Researcher: The target is a DUF3795 domain-containing protein from Candidatus Thorarchaeota.

Target sequence: MTESTIAYCGLDCATCPAHLAWKNDDDKLRKKQAAEWGSPDYPITAEEINCVGCKVDAEPKFKFCAACGVKSCASERGVETCAHCDDYGCDTLEGWLQQAGDELRQKLEKMRAAL

Starting minibinder: HHHHKNRKKRREAMKLIIRIIINTIKEIIRIIINGIENGGEETEEETLRKIRKAIMKAMMHIMMTIAAAA

Predicted structure:
């Protein structure tokens, strides 16, 4: 059941604040997360904190989805996640993992080994 | 003259990206100084966590700015 919430990069939407705010219609979480993700240089509003999940073909999606190179590449190739891709470890994924951290990298490694 | 709109968008995006980078560097310096001054109350791990969070946020803003200007 939770496998449908796993994004192309391996992140679990079930723990994503934008997904949780949309799923639960939680305006308190929206306000909190907008303040944390935004800045004076790049303001984000509470109304923007929504996301059905990057792999769902529906709206709404958080605005970062349009900028995510991992989502763009994996969806175009038709793979379920980056762990399923023949080019695993490419520059696009590596750039994202440098920001997202070793825990996500290890999750993807485990997913790939289980294939 | 359709090219003027795209070129202006890219120029404005670059200005914003530069501002984000500069302000992020300032924030990182502030985080480091505060970590040193509060060493008894704040661990090195917490200081590093704040730095990584600032960098990740800046990178997300930059990537969204680039995508909007494409």
């Amino acid at each position: 059941m939770t496998e449908s919430t796993i994004a192309y990069c391996g992140l679990d939407c079930a723990t994503c604040p934008a997904h949780l705010a949309w799923k639960n219609d939680d305006d308190k979480l929206r306000k909190k997360q907008a303040a944390e993700w935004g800045s004076p240089d790049y303001p984000i509003t509470a109304e923007e904190i929504n996301c059905v999940g990057c792999k769902v073909d529906a709206e709404p999606k958080f605005k970062f989805c349009a900028a995510c190179g991992v989502k763009s590449c994996a969806s175009e190739r038709g793979v379920e996640t980056c762990a399923h891709c023949d080019d695993y470890g490419c520059d696009t994924l590596e750039g994202w993992l440098q920001q997202a951290g070793d825990e996500l990298r290890q999750k993807l490694e485990k997913m790939r080994a289980a294939l | 003259h359709h090219h003027h709109k795209n070129r202006k968008k890219r120029r404005e995006a670059m200005k914003l990206i530069i501002r984000i980078i500069i302000n992020t560097i300032k924030e990182i310096i502030r985080i480091i100084i505060n970590g040193i001054e509060n060493g008894g109350e704040e661990t090195e791990e917490e200081t590093l966590r704040k730095i990584r969070k600032a960098i990740m946020k800046a990178m997300m803003h930059i990537m969204m700015t680039i995508a909007a200007a494409a």

Modeller: The structures and outcomes here are all predictions, with no experimental measurements behind them.

Researcher: What happens when the binder takes K5H, I55R and M59F?

Modeller: This variant scores above the start and becomes the parent sequence. In helix 2, M59 rests against target Q99, whereas F59 reaches W96 too, and binder M56 gains contacts with target W96 and A100. R55 grazes target Q98 and Q99, where I55 has no lasting contact, and position 5 in helix 1 has none with either residue. Better hydrophobic packing around W96 is a plausible reason, but no substitution is isolated.

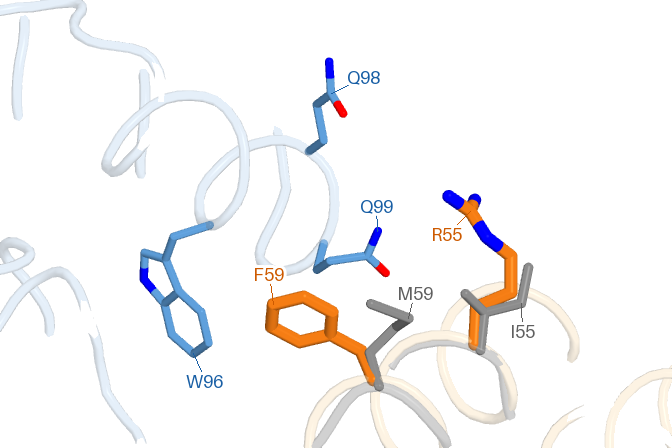
M59F and I55R beside target W96, Q98 and Q99, with old side chains gray, new ones orange and target residues blue. The close-ups each come from a single predicted structure, whose polar contacts are dashed; the text goes by what most predictions agree on, which may be fewer bonds.

Researcher: How does that parent respond to M56N with M64L, both in helix 2?

Modeller: The pair scores below it and is dropped. M56 lies against target W96, Q99 and A100, while the shorter, polar N56 only brushes Q99. L64 keeps methionine's contacts with target Y42, K63 and F64, and binder M60 picks up target W37. The lost packing at 56 looks the likelier cause, though leucine may contribute.

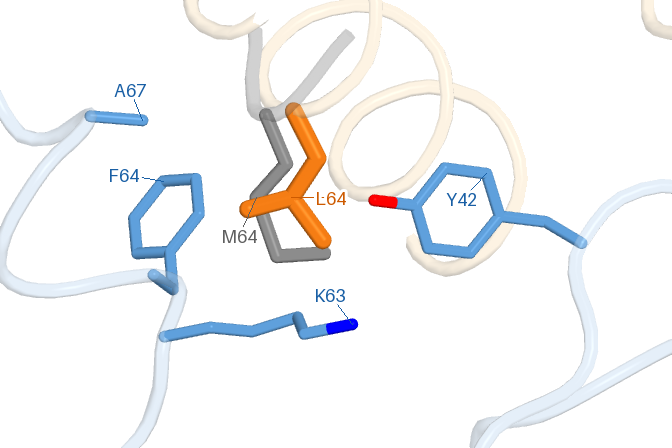
M64L among target Y42, K63, F64 and A67.

Researcher: What about R19F, F59Y and M60F?

Modeller: Together they are predicted to be severely damaging, and the binder has no reliable placement. In the parent sequence, R19 in helix 1 forms a salt bridge with target D41, F59 meets target W96 and Q99, and M60 sits against target F64. Phenylalanine cannot make that salt bridge, but any of the substitutions could be responsible.

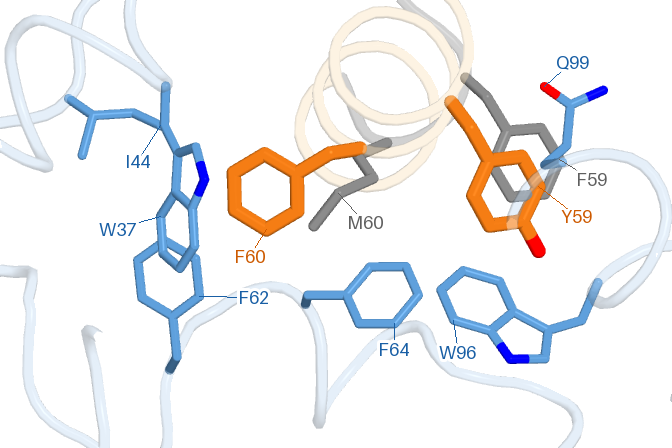
F59Y and M60F with target W37, F64, W96 and Q99.

Researcher: And R55S with K57D?

Modeller: That variant scores far below the parent sequence, with its position on the target uncertain. R55 only skims target Q98 and Q99, but K57 in helix 2 hydrogen-bonds to the backbone of target E36 and G38 and leans on W37. Aspartate is short and cannot donate those bonds, which may explain the fall.

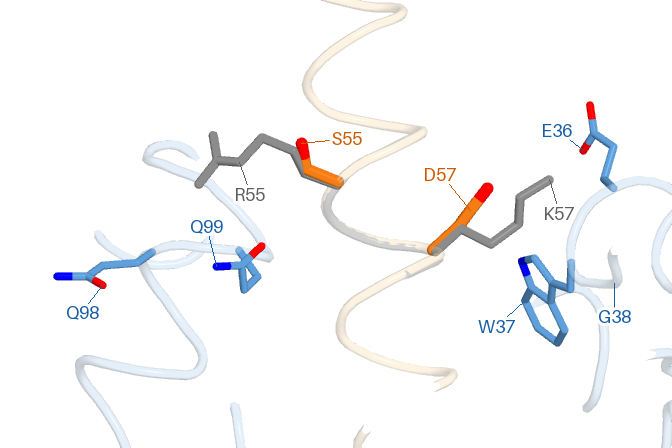
K57D and R55S laid onto the parent's pose, near target E36, W37, G38, Q98 and Q99.

Researcher: How do I18T and T65V fare?

Modeller: They are predicted to be tolerated, scoring about level with the parent sequence, which stays as it is. Position 18 in helix 1 has no persistent target contact either way. In helix 2, V65 settles against target Y42, which T65 only grazes. Replacing a hydroxyl with a methyl suits an aromatic neighbour, but the pair shows no net gain.

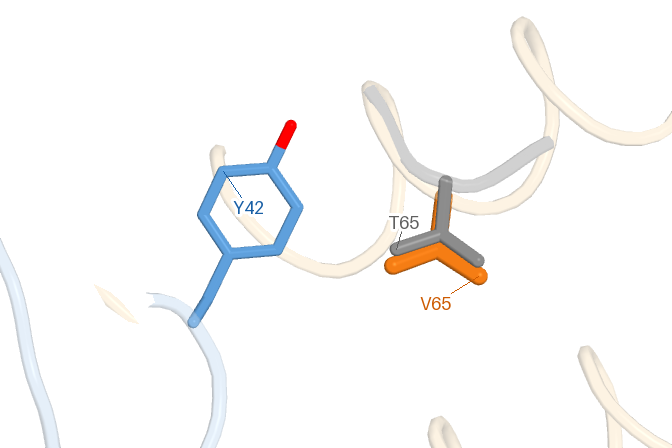
T65V next to target Y42.

Researcher: What do L16M, R55K and K57E do?

Modeller: The variant scores far below the parent sequence and yields no trustworthy bound arrangement. It alters L16, which touches target D41 from helix 1, and the lightly engaged R55, but both swaps are conservative. K57E reverses a charge and removes the donor to the target's E36 and G38 backbone, making it the main suspect, though unproven.

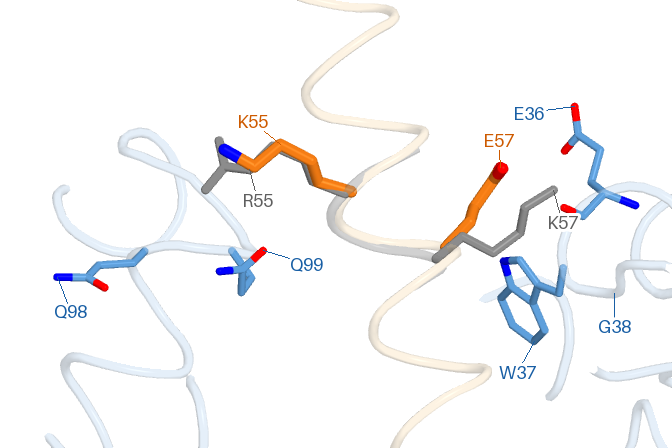
K57E and R55K laid onto the parent's pose, with target E36, W37, G38, Q98 and Q99.

Researcher: Suppose the substitutions are R19E, F59T and M60L.

Modeller: They are predicted to be strongly damaging, and the new contacts cannot be assigned. E19 would put a negative charge where arginine pairs with target D41. T59 offers much less surface than phenylalanine to target W96, and L60 brings a branched shape to target F64. Their effects cannot be separated.

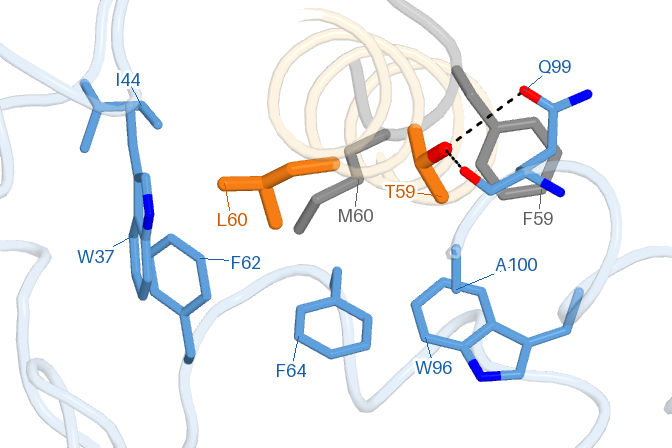
F59T and M60L with target W37, F64, W96 and Q99.

Researcher: What about M63Q together with T65V?

Modeller: This pair scores above the parent sequence, and both are carried forward. In helix 2, Q63 lies against target F64 as methionine does, and V65 again firms up a faint contact with target Y42. Since T65V brings no gain alongside I18T, glutamine or the combination may matter, but the contacts do not show why.

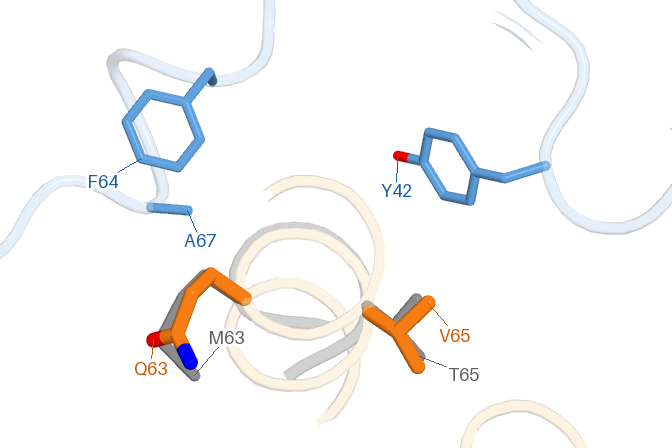
M63Q and T65V beside target Y42, F64 and A67.

Researcher: How does H61W do by itself?

Modeller: It scores far below the new parent sequence. H61, in helix 2, hydrogen-bonds to the backbone of target W37 and nestles against G38 and Y42. With tryptophan, no dependable complex emerges. The larger ring probably cannot fit this close to the target's backbone while keeping the bond.

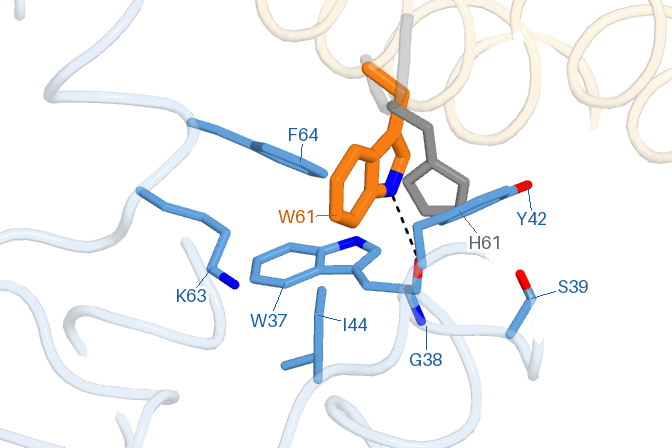
H61W among target W37, G38, S39 and Y42.

Researcher: And N23S, F59I and M60Y?

Modeller: That set is predicted to be highly damaging, leaving the binder's placement unresolved. N23 in helix 1 hydrogen-bonds to target D41, and serine may be too short to do so. I59 removes the ring next to target W96, while Y60 adds bulk at target F64. Each could contribute.

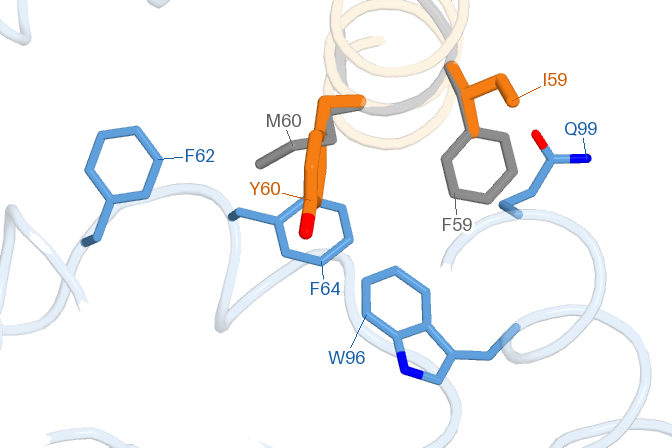
M60Y and F59I laid onto the parent's pose, near target F62, F64, W96 and Q99.

Researcher: What comes of K57L, M60W and H61V?

Modeller: The variant scores far below the parent sequence, again without a credible bound structure. Leucine and valine side chains cannot make the hydrogen bonds that K57 and H61 form with the target backbone from E36 to G38. Tryptophan may also crowd target F64, so the blame cannot be apportioned.

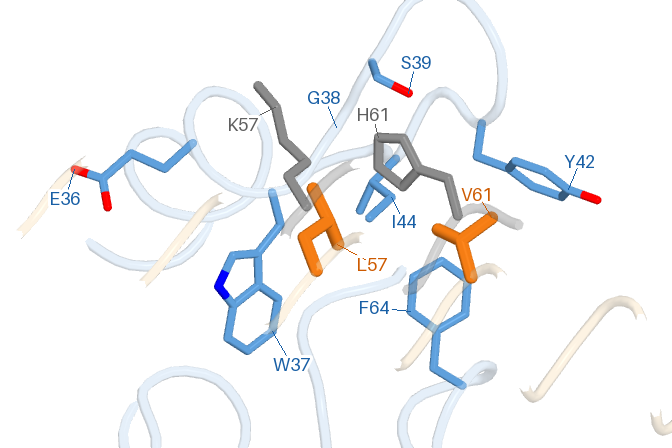
H61V and K57L with target E36, W37, G38 and Y42.

Researcher: How about K15E, F59R and V65I?

Modeller: These are predicted to be very damaging. R59 keeps phenylalanine's contact with target Q99 but not with W96, and binder M56 loses W96 as well. I65 meets target Y42 as valine does, and position 15 in helix 1 has no stable target contact before or after. Losing the packing on W96 is the most visible explanation, though it is not isolated.

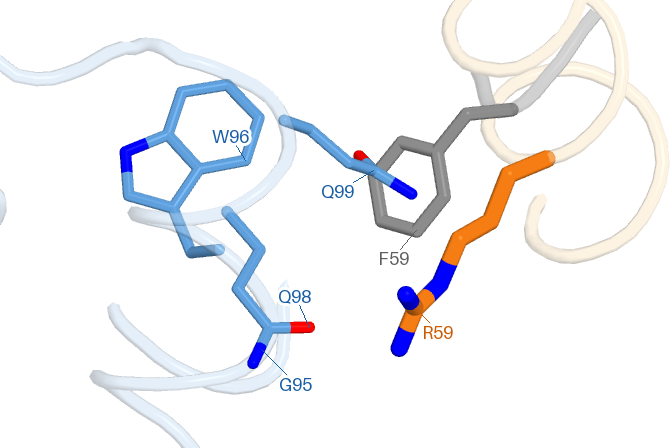
F59R beside target G95, W96, Q98 and Q99.

Researcher: What does H1N do?

Modeller: It is predicted to be advantageous and joins the parent sequence. Position 1 is in the loop at the binder's N-terminus, where neither histidine nor asparagine holds a target contact. The interface contacts do not explain this gain.

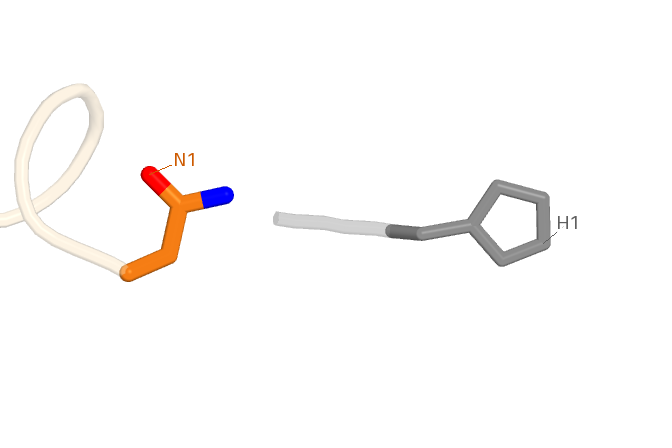
H1N with the old binder laid onto the new pose and no target residue near enough to draw.

Researcher: And M60F on its own?

Modeller: It scores far below the updated parent sequence, and the binder cannot be placed with confidence. This substitution is therefore enough for a large loss without R19F or F59Y. Flexible methionine may fit against target F64 in a way a rigid ring cannot. The variants carrying leucine, tyrosine or tryptophan here are consistent with a need for that flexibility, although they have other changes.

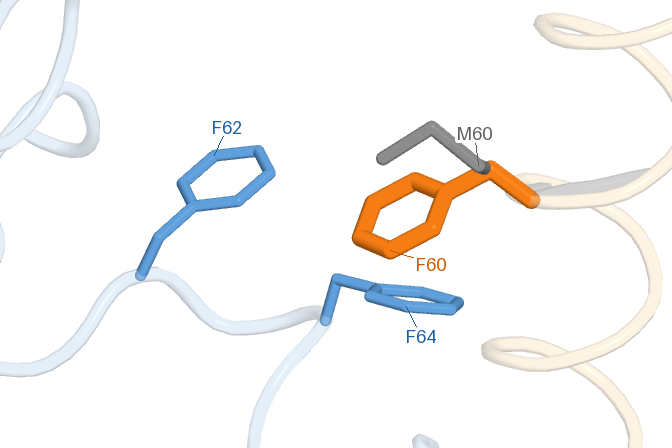
M60F laid onto the parent's pose, next to target F62 and F64.

Researcher: What is the outcome for M56Y?

Modeller: It scores below the parent sequence. Tyrosine retains methionine's contacts with target W96 and A100 but gives up Q99. Taken with the asparagine variant, this suggests that a long, pliable, nonpolar side chain covers the patch best.

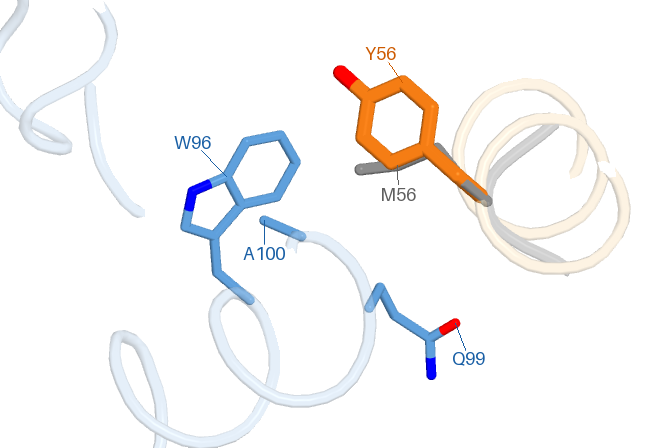
M56Y with target W96, Q99 and A100.

Researcher: How does H61N compare?

Modeller: It is predicted to be damaging. Asparagine preserves the hydrogen bond to the target's W37 backbone and the contact with Y42, but no longer rests on G38. Binder K57 also loses its bonds to target E36 and G38, while binder M60 gains target W37. Histidine's ring may help seat the helix so that K57 can reach its partners.

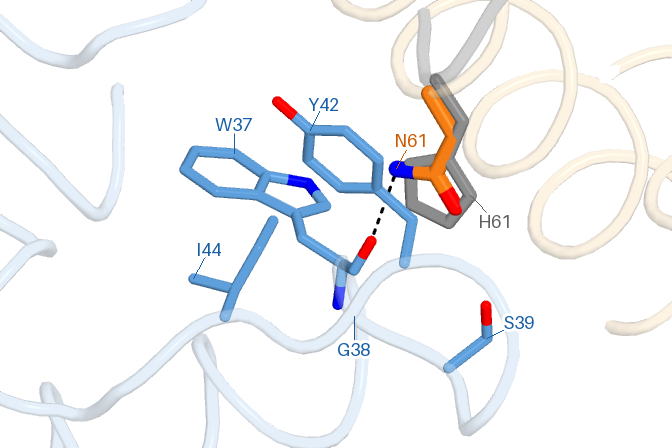
H61N among target W37, G38, S39 and Y42.

Researcher: What about H5R?

Modeller: It scores about the same as the parent sequence, so H5 stays. Neither side chain engages the target steadily from this helix 1 position, which fits the lack of change.

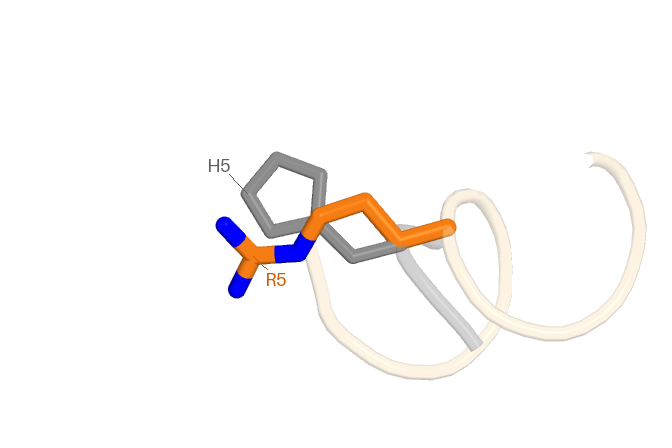
H5R, with no target residue close enough to draw.

Researcher: And H61K?

Modeller: This variant scores far below the parent sequence. Lysine keeps the bond to the target's W37 backbone and the contact with Y42, and adds a hydrogen bond to target S39. However, it loses histidine's packing against target G38, and binder K57 loses its bond there. The fit around G38 seems to matter more than an extra hydrogen bond, though the contacts do not explain why lysine fares worse than asparagine.

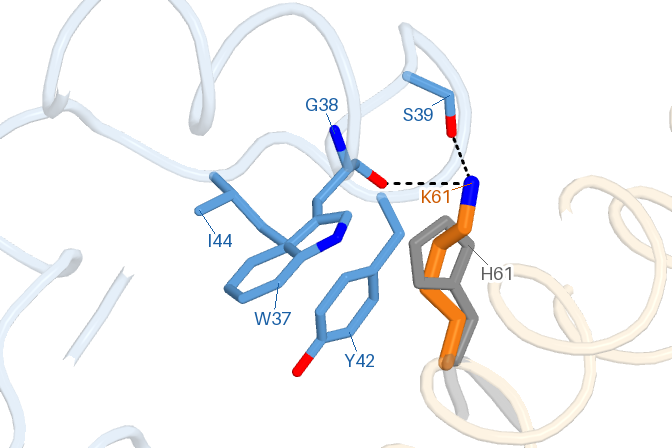
H61K beside target W37, G38, S39 and Y42.

Researcher: Which design is best overall?

Modeller: The one carrying H1N, K5H, I55R, M59F, M63Q and T65V. It scores far above the start, and its interface is predicted with moderate confidence.

Final sequence: NHHHHNRKKRREAMKLIIRIIINTIKEIIRIIINGIENGGEETEEETLRKIRKARMKAFMHIQMVIAAAA

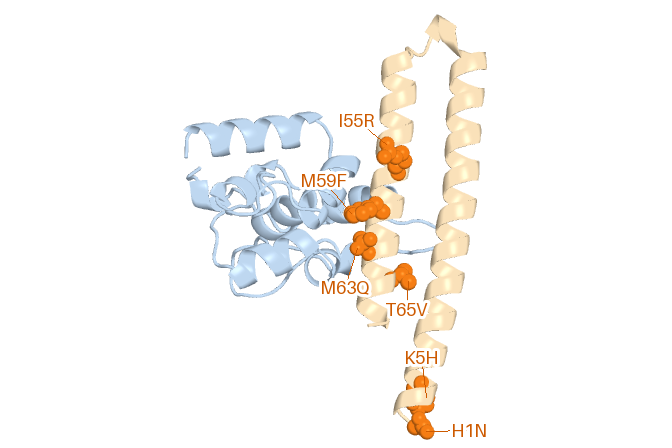
The final complex, with the target pale blue, the binder pale orange and side chains that differ from the start as orange spheres.

Researcher: What does this target want from a binder?

Modeller: The predictions favor a helix 2 that combines hydrogen bonds to the target backbone with well-fitted nonpolar packing. Along target E36 to G38, they favor a long donor, lysine, at binder position 57 and histidine at 61. Around target W96 and Q99, they favor methionine at 56 and phenylalanine at 59, and against target F64, methionine at 60. Binder Q63, M64 and V65 extend the packing across target Y42, K63 and F64, and binder A67 meets the target's own A67. From helix 1, L16 and I20 flank target D41, while R19 supplies a salt bridge and N23 a hydrogen bond.

Single substitutions argue against replacing H61 or putting an aromatic ring at 56 or 60. With less certainty, since the evidence comes from combined changes, the predictions also disfavor an acidic residue at 57, losing the positive charge at 19 and giving up phenylalanine at 59.